# Side-chain recognition between a nanobody and a Brevundimonas toxin

The starting design was a 118-residue nanobody (VHH), modelled against a largely helical face of a toxin from Brevundimonas.

Target sequence, possibly a single domain of the toxin: MSGYRLSKEASEDLVAIYIQGHDQFGPRQADRYQDELDALFRRLAASPGMARLRLEYDPPIRVFAFKAHVIVYDQEHDGVLIQRVRHGHEDWQGATGDERSEP

Starting nanobody: EVQLVESGGGLVQPGGSLTLSCAASGFTFSESVMAWYRQAPGKKRELVAAILPSGHASYMDSVKGRFTISRDNAKNSVYLQMNSLRAEDTAVYYCARLRAPALRADSWGQGTLVTVSS

A model of the two together, with the target as the first chain:
């Protein structure tokens, strides 16, 4: 069955989100949010096309907004690879961490 | 059988430093996300810092710049270096293993008391 994988960077993103959630909202809320993200990633793996392929980026990516975060992912042969889980507008505009407005 | 044994707690003056250690056994330590939690009197246990198998660390805002989490996979140990300690850092500190991918603590140590007092 198809599933999801996490990039090294996405794993780091998830830990940072979990700690921030504990800090801001407490352990119960932080646990719940991680469960919601896990469920979301499984849904993306089952339907990778849930977000359109964005050709305006090089390389092209898929981007799904979920609450305060943006999920950057790629379709794989059998599921998806979660590339990044970034906060809001600022983070996802640099999906590769290196994207710029340069000509 | 998972075992986590904390040590290094004690009484320290404000502004002082202390290093906590956690010895782990009964699981594949090198593949586990490890964390420190703390519980102050009358308060809920809170996550302080976490460290991935790769060595990447994350911290709650109130301890950033003062605390450093580290790991030694050869010794199955995780550490918390605490500098510039404040009275509000007084708590029992717990070592924990976080189960991926949901990152829930599924194993805890007995805790080690840190008291910051003049």

All structures and binding effects described here were computed, and none was measured. Residues are numbered sequentially along each chain, without an antibody numbering scheme.

The nanobody's CDR2 lay along a target helix, with L52 against the toxin's S11, E12 and V15, H56 against its E12, and S58 against its I19. Framework residue L47 covered target Y18, I19 and H22, while binder M60 and the backbone of D61 met target D23. From CDR3, L103 rested on target L14, V15 and Y18, and R104 formed a salt bridge with target D35. Like charges came close where binder K44 approached target R28 and binder D61 approached target D23.

Each variant was compared with the parent sequence, meaning the best design up to that point. All swaps were in the nanobody.

## 1. H56N and R104Y

The first variant replaced H56, which touched target E12, with asparagine, and R104, the partner of target D35, with tyrosine. It was disfavored by the calculation and set aside. No reliable binding pose emerged. Loss of the salt bridge was a plausible cause, although the two swaps could not be judged separately.

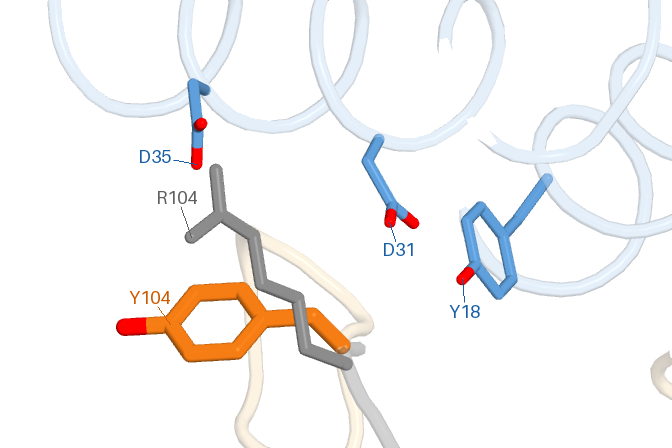
R104Y near target Y18, D31 and D35, with the old side chain in gray, the new one in orange and target residues in blue. Only one of the repeated predictions is pictured each time, with dashes for its possible hydrogen bonds; some don't hold up in repeat predictions, and the text doesn't count them.

## 2. R104L

Here R104 alone was changed, giving up its charge pairing with target D35 for a leucine. The variant underperformed in silico, and its placement on the toxin was uncertain. A hydrocarbon side chain presumably had little to offer a carboxylate.

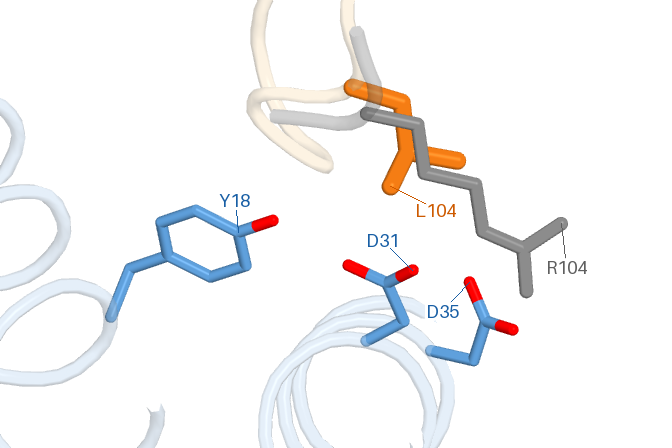
R104L beside target Y18, D31 and D35.

## 3. L98Y and R104V

Tyrosine replaced L98, a CDR3 residue with no consistent target contact, while valine replaced the arginine facing target D35. The pair was predicted to be harmful, so the starting design remained the parent sequence. Without a dependable pose, the tyrosine's role was unclear, but the result fitted a need for arginine at position 104.

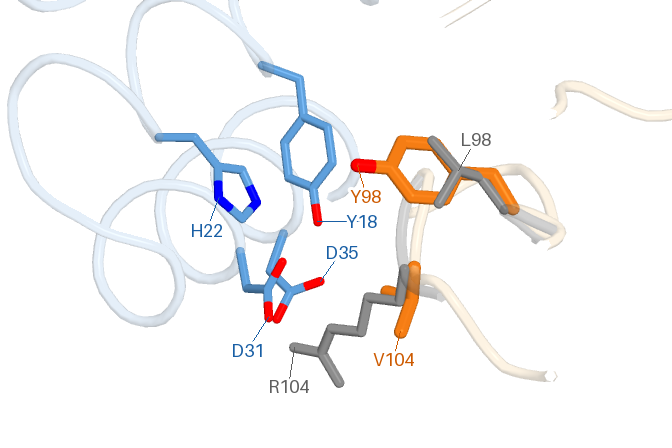
R104V and L98Y laid onto the parent's pose, with target Y18, H22, D31 and D35.

## 4. S58Y and A102L

Two small residues were enlarged: S58 in CDR2, which touched target I19, and A102 in CDR3, which only grazed target Q34 and D35. This variant outperformed the starting design in silico and became the parent sequence.

Y58 spread over target V15, A16 and I19, and L102 lay against target D35 and D38. Binder V33 also reached target V15, while L52 lost touch with target S11. Burying a nonpolar helix surface under an aromatic ring probably helped, though either swap could have supplied the gain.

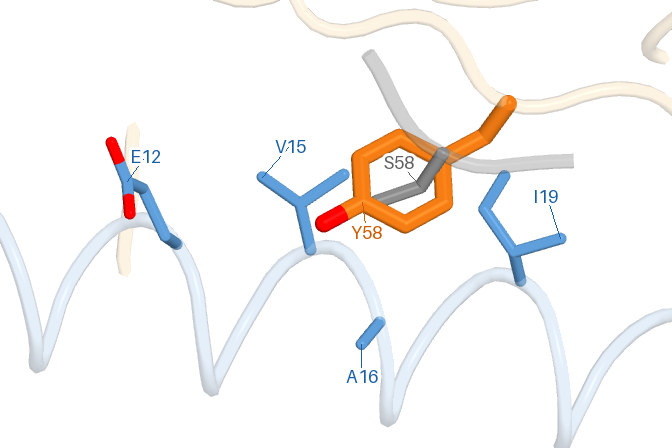
S58Y with target E12, V15, A16 and I19.

## 5. A100M

A100 in CDR3, which scarcely reached target L6, S11 and L14, became methionine. The swap was predicted to be helpful and was carried forward. M100 settled against target L6, on a strand, and S11, on the helix, suggesting that its flexible chain filled space that alanine had left open. Elsewhere, binder Y58 gained a hydrogen bond to the backbone of target E12, and K44 no longer sat near target R28.

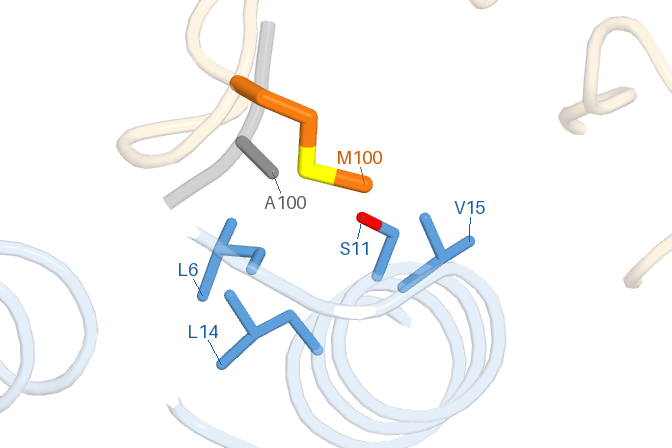
A100M among target L6, S11, L14 and V15.

## 6. L52T and M100P

Threonine replaced L52, then touching target E12 and V15, and proline replaced M100, which met target L6 and S11. The combination was computed to be about neutral, and the parent sequence was retained.

T52 kept the leucine's contacts and added a hydrogen bond to target E12, whose backbone lost its bond with Y58. P100 touched only target S11, but binder P101 took over contact with target L6. These gains and losses may have cancelled.

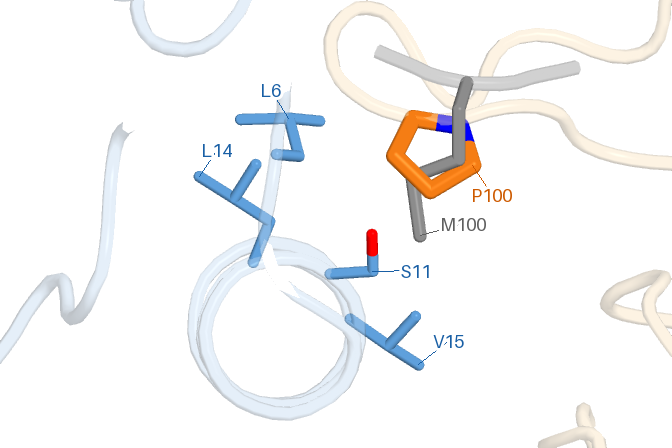
M100P with target L6, S11, L14 and V15.

## 7. M100R

The methionine lying against target L6 and S11 was next exchanged for arginine. The calculation strongly disfavored this swap and gave no trustworthy pose. Both side chains are long and flexible, so a likely difficulty was placing a bulky charged group, stripped of its water, beside the toxin's L6 and L14.

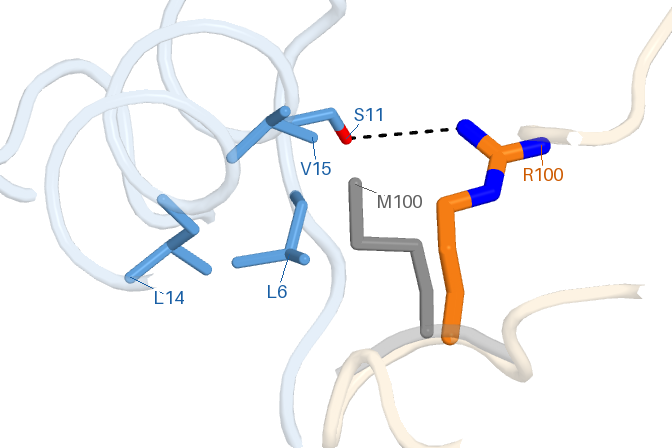
M100R with target L6, S11, L14 and V15.

## 8. P101Y

P101 in CDR3 touched target D38 and made a backbone hydrogen bond to target Q34. Changing it to tyrosine was predicted to be very harmful. The complex could not be modelled with confidence, leaving the cause uncertain. Proline restricts the backbone and may have held the loop in a shape that suited the toxin.

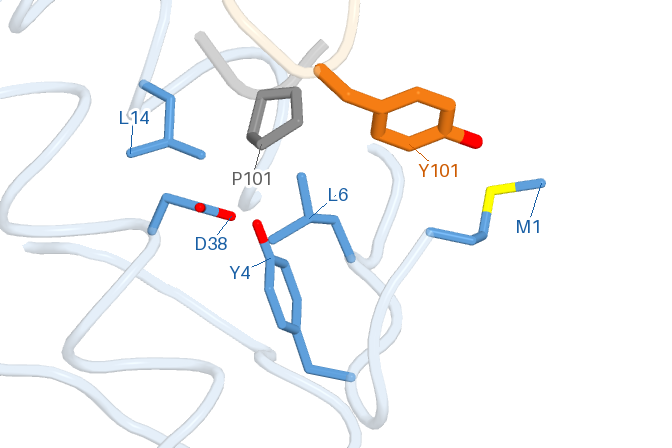
P101Y near target Y4, L6, L14 and D38.

## 9. R104K

Lysine replaced R104, which in this parent sequence formed a salt bridge with target D35, leaned on target D31 and hydrogen-bonded to that residue's backbone. The variant underperformed by a wide margin in silico.

K104 kept the salt bridge and still touched D31, but lacked the hydrogen bond. Binder M100 also lost target L6, and P101 lost its bond to target Q34. Positive charge alone appeared insufficient, perhaps because arginine's broad guanidinium group can engage neighboring acceptors together and so steady the loop.

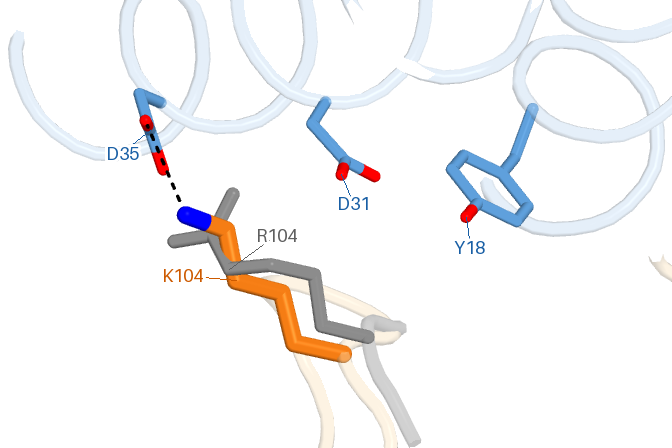
R104K beside target Y18, D31 and D35.

## 10. L103I

L103, seated on target L14, V15 and Y18, was changed to its isomer isoleucine. This was computed to be highly unfavorable. I103 kept those partners and added target Q34, including a backbone hydrogen bond, so its own contacts did not explain the penalty. Its neighbors shifted, however: M100 lost target L6, and P101 gave up target Q34 and D38 for L6. Branching next to the backbone may have distorted CDR3.

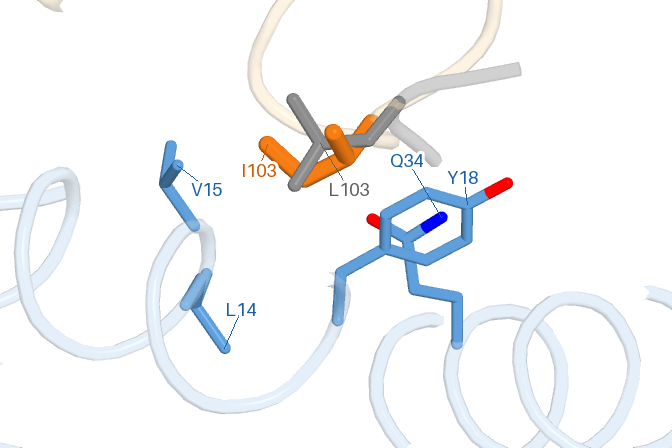
L103I with target L14, V15, Y18 and Q34.

## 11. L52Y and Y58H

In CDR2, tyrosine replaced L52, which touched target E12 and V15. Histidine replaced Y58, which covered target V15, A16 and I19 and bonded to the E12 backbone. Together they were heavily disfavored by the calculation.

Y52 met target S11 and E12 but left V15, while H58 kept the nonpolar contacts without the hydrogen bond. Binder M60, M100 and P101 also lost interactions. Either excess bulk at 52 or a smaller, more polar ring at 58 could have been responsible.

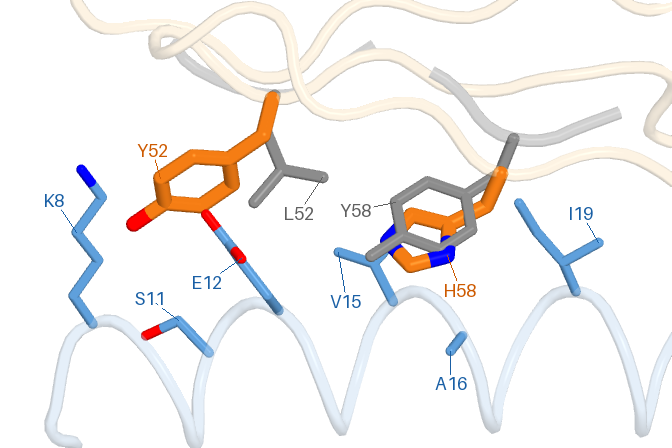
Y58H and L52Y along target K8, S11, E12, V15, A16 and I19.

## 12. L102I and L103G

L102, resting on target D38, became isoleucine, and L103, on target L14, V15 and Y18, became glycine. The predicted harm was large, and the parent sequence stood. I102 moved to target Q34, and G103 offered only a backbone hydrogen bond to the same residue. Hydrogen bonds elsewhere rearranged as well. Uncovering the hydrophobic patch beneath L103 was the most obvious cost, although neither swap was tested alone.

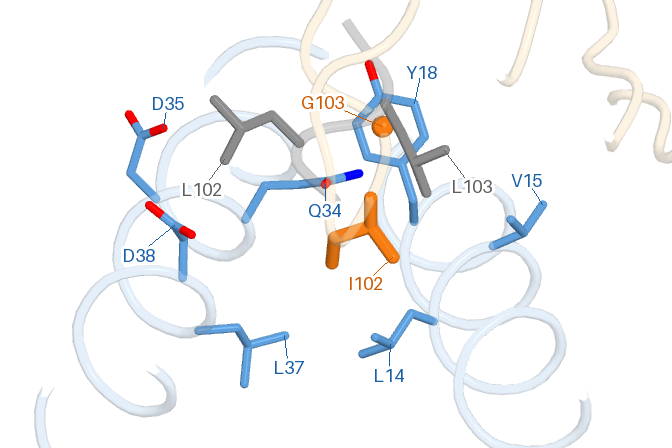
L103G and L102I with target L14, V15, Y18, Q34, D35 and D38.

## 13. H56A and Y58F

H56, by now only brushing target E12, was trimmed to alanine. Y58, lying over target V15, A16 and I19 and bonded to the E12 backbone, became phenylalanine. The calculation favored this variant, and both swaps entered the parent sequence.

A56 and F58 both contacted target E12, F58 kept the nonpolar patch covered, and L52 regained target S11. The tyrosine's hydrogen bond was therefore dispensable in this setting. The smaller side chains may have let CDR2 sit closer to the helix, but their separate contributions were unknown.

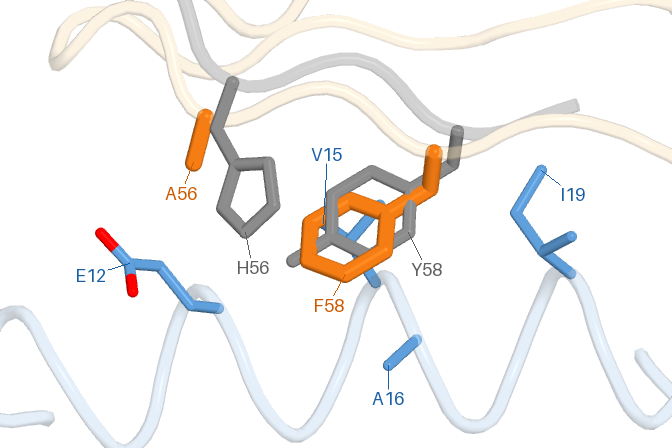
Y58F and H56A with target E12, V15, A16 and I19.

## 14. L52V and P101F

Valine replaced L52, which spanned target S11, E12 and V15, and phenylalanine replaced P101, which engaged target Q34 and D38. The pair was computed to be unfavorable. F101 reached target Y4 and L6 in place of the proline's partners, while M100 lost target L6 and S11. V52 lost S11 too, and A56 parted from target E12. The new ring may have displaced the methionine, though shortening residue 52 could also have mattered.

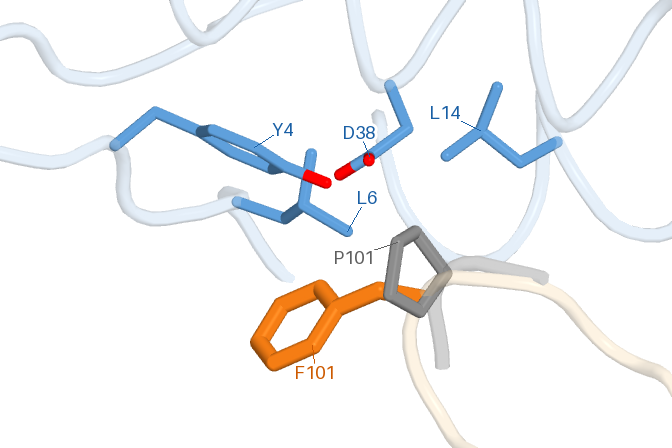
P101F near target Y4, L6, L14 and D38.

## 15. R104N

Asparagine replaced R104, which now formed salt bridges with both D31 and D35 of the target and still bonded to the D31 backbone. In silico, the variant fell far below the parent sequence. N104 found no lasting partner, and L103 lost target L14. A short, neutral amide apparently could not span the acidic site.

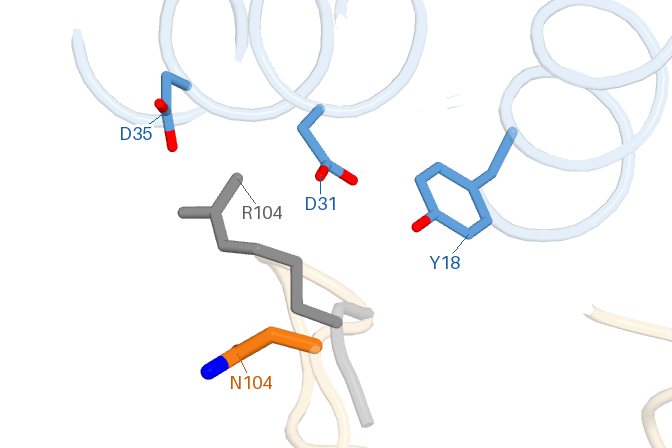
R104N beside target Y18, D31 and D35.

## 16. R104Y

Tyrosine again replaced the arginine that bridged target D31 and D35, this time as a single swap. It was predicted to be strongly harmful. Y104 made only glancing contact with D35, and P101 shifted from target Q34 and D38 toward target Y4 and L6. Size and a hydroxyl group seemed a poor substitute for arginine's charge and hydrogen bonding.

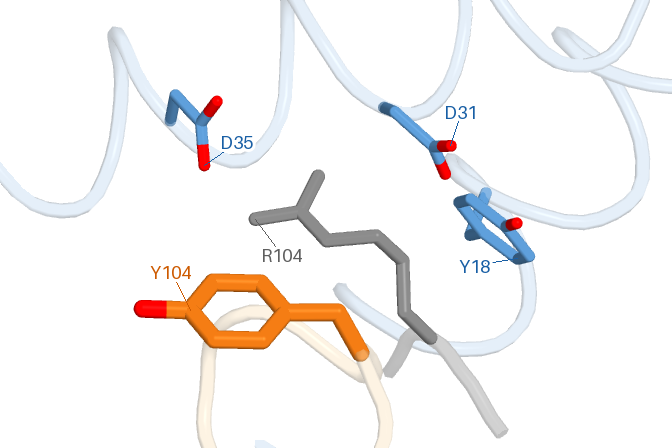
R104Y beside target Y18, D31 and D35.

## 17. R104G

Glycine at position 104 removed the whole side chain that engaged target D31 and D35. The swap was computed to be very unfavorable and was not kept. G104 merely skimmed target Y18 and D31. Binder R99 picked up a salt bridge with D35 and new hydrogen bonds formed elsewhere, but S54 and A56 lost their interactions with target E12, and M100 lost target L6. An arginine arriving from another position evidently did not compensate.

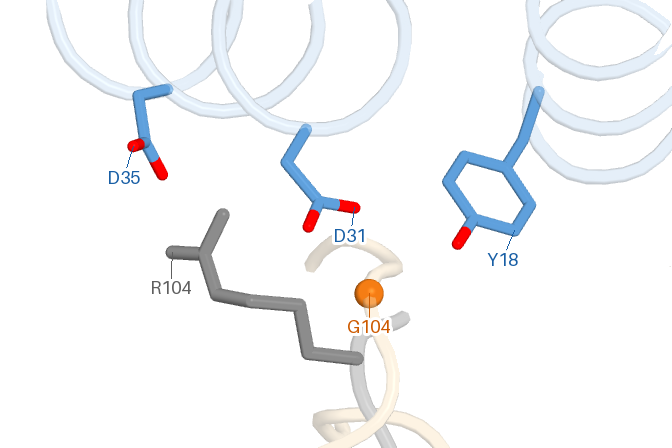
R104G beside target Y18, D31 and D35.

## The best design and the toxin's preferences

Variant 13 was the best overall, carrying H56A, S58F, A100M and A102L relative to the start. It far outperformed the starting design in silico, and its interface was predicted with confidence.

Final nanobody: EVQLVESGGGLVQPGGSLTLSCAASGFTFSESVMAWYRQAPGKKRELVAAILPSGAAFYMDSVKGRFTISRDNAKNSVYLQMNSLRAEDTAVYYCARLRMPLLRADSWGQGTLVTVSS

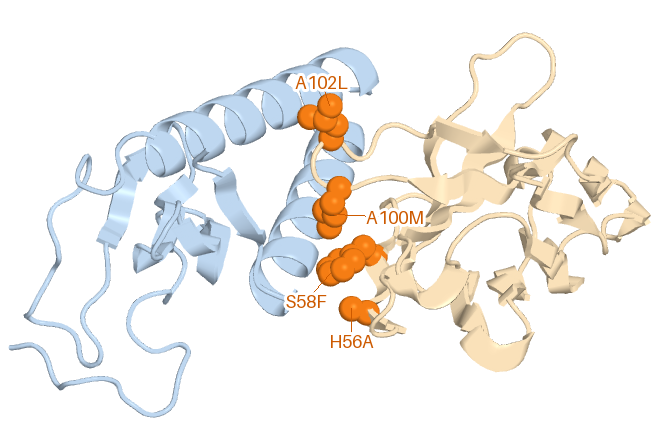
The final complex, with the toxin in pale blue, the nanobody in pale orange and side chains that differ from the start as orange spheres.

The predictions favored a broad nonpolar cover over the toxin's L14, V15, A16, Y18 and I19. Binder L47, L52, F58 and L103 supplied it, and M100 extended it to target L6. Position 58 did best with phenylalanine alongside a small residue at 56. Leucine at 102 met target D38, although its own contribution was never isolated.

At the acidic site formed by target D31 and D35, the predictions favored arginine at binder position 104 over every alternative tried, including lysine. Further polar contacts joined binder S54 to target E12, and the backbones of binder D61 and P101 to target D23 and Q34.

The calculations argued against arginine at 100, aromatic rings in place of P101, and isoleucine or glycine at 103. They favored a CDR3 with methionine at 100, proline at 101, leucine at 103 and arginine at 104, and at the last two positions even conservative swaps carried a large predicted cost.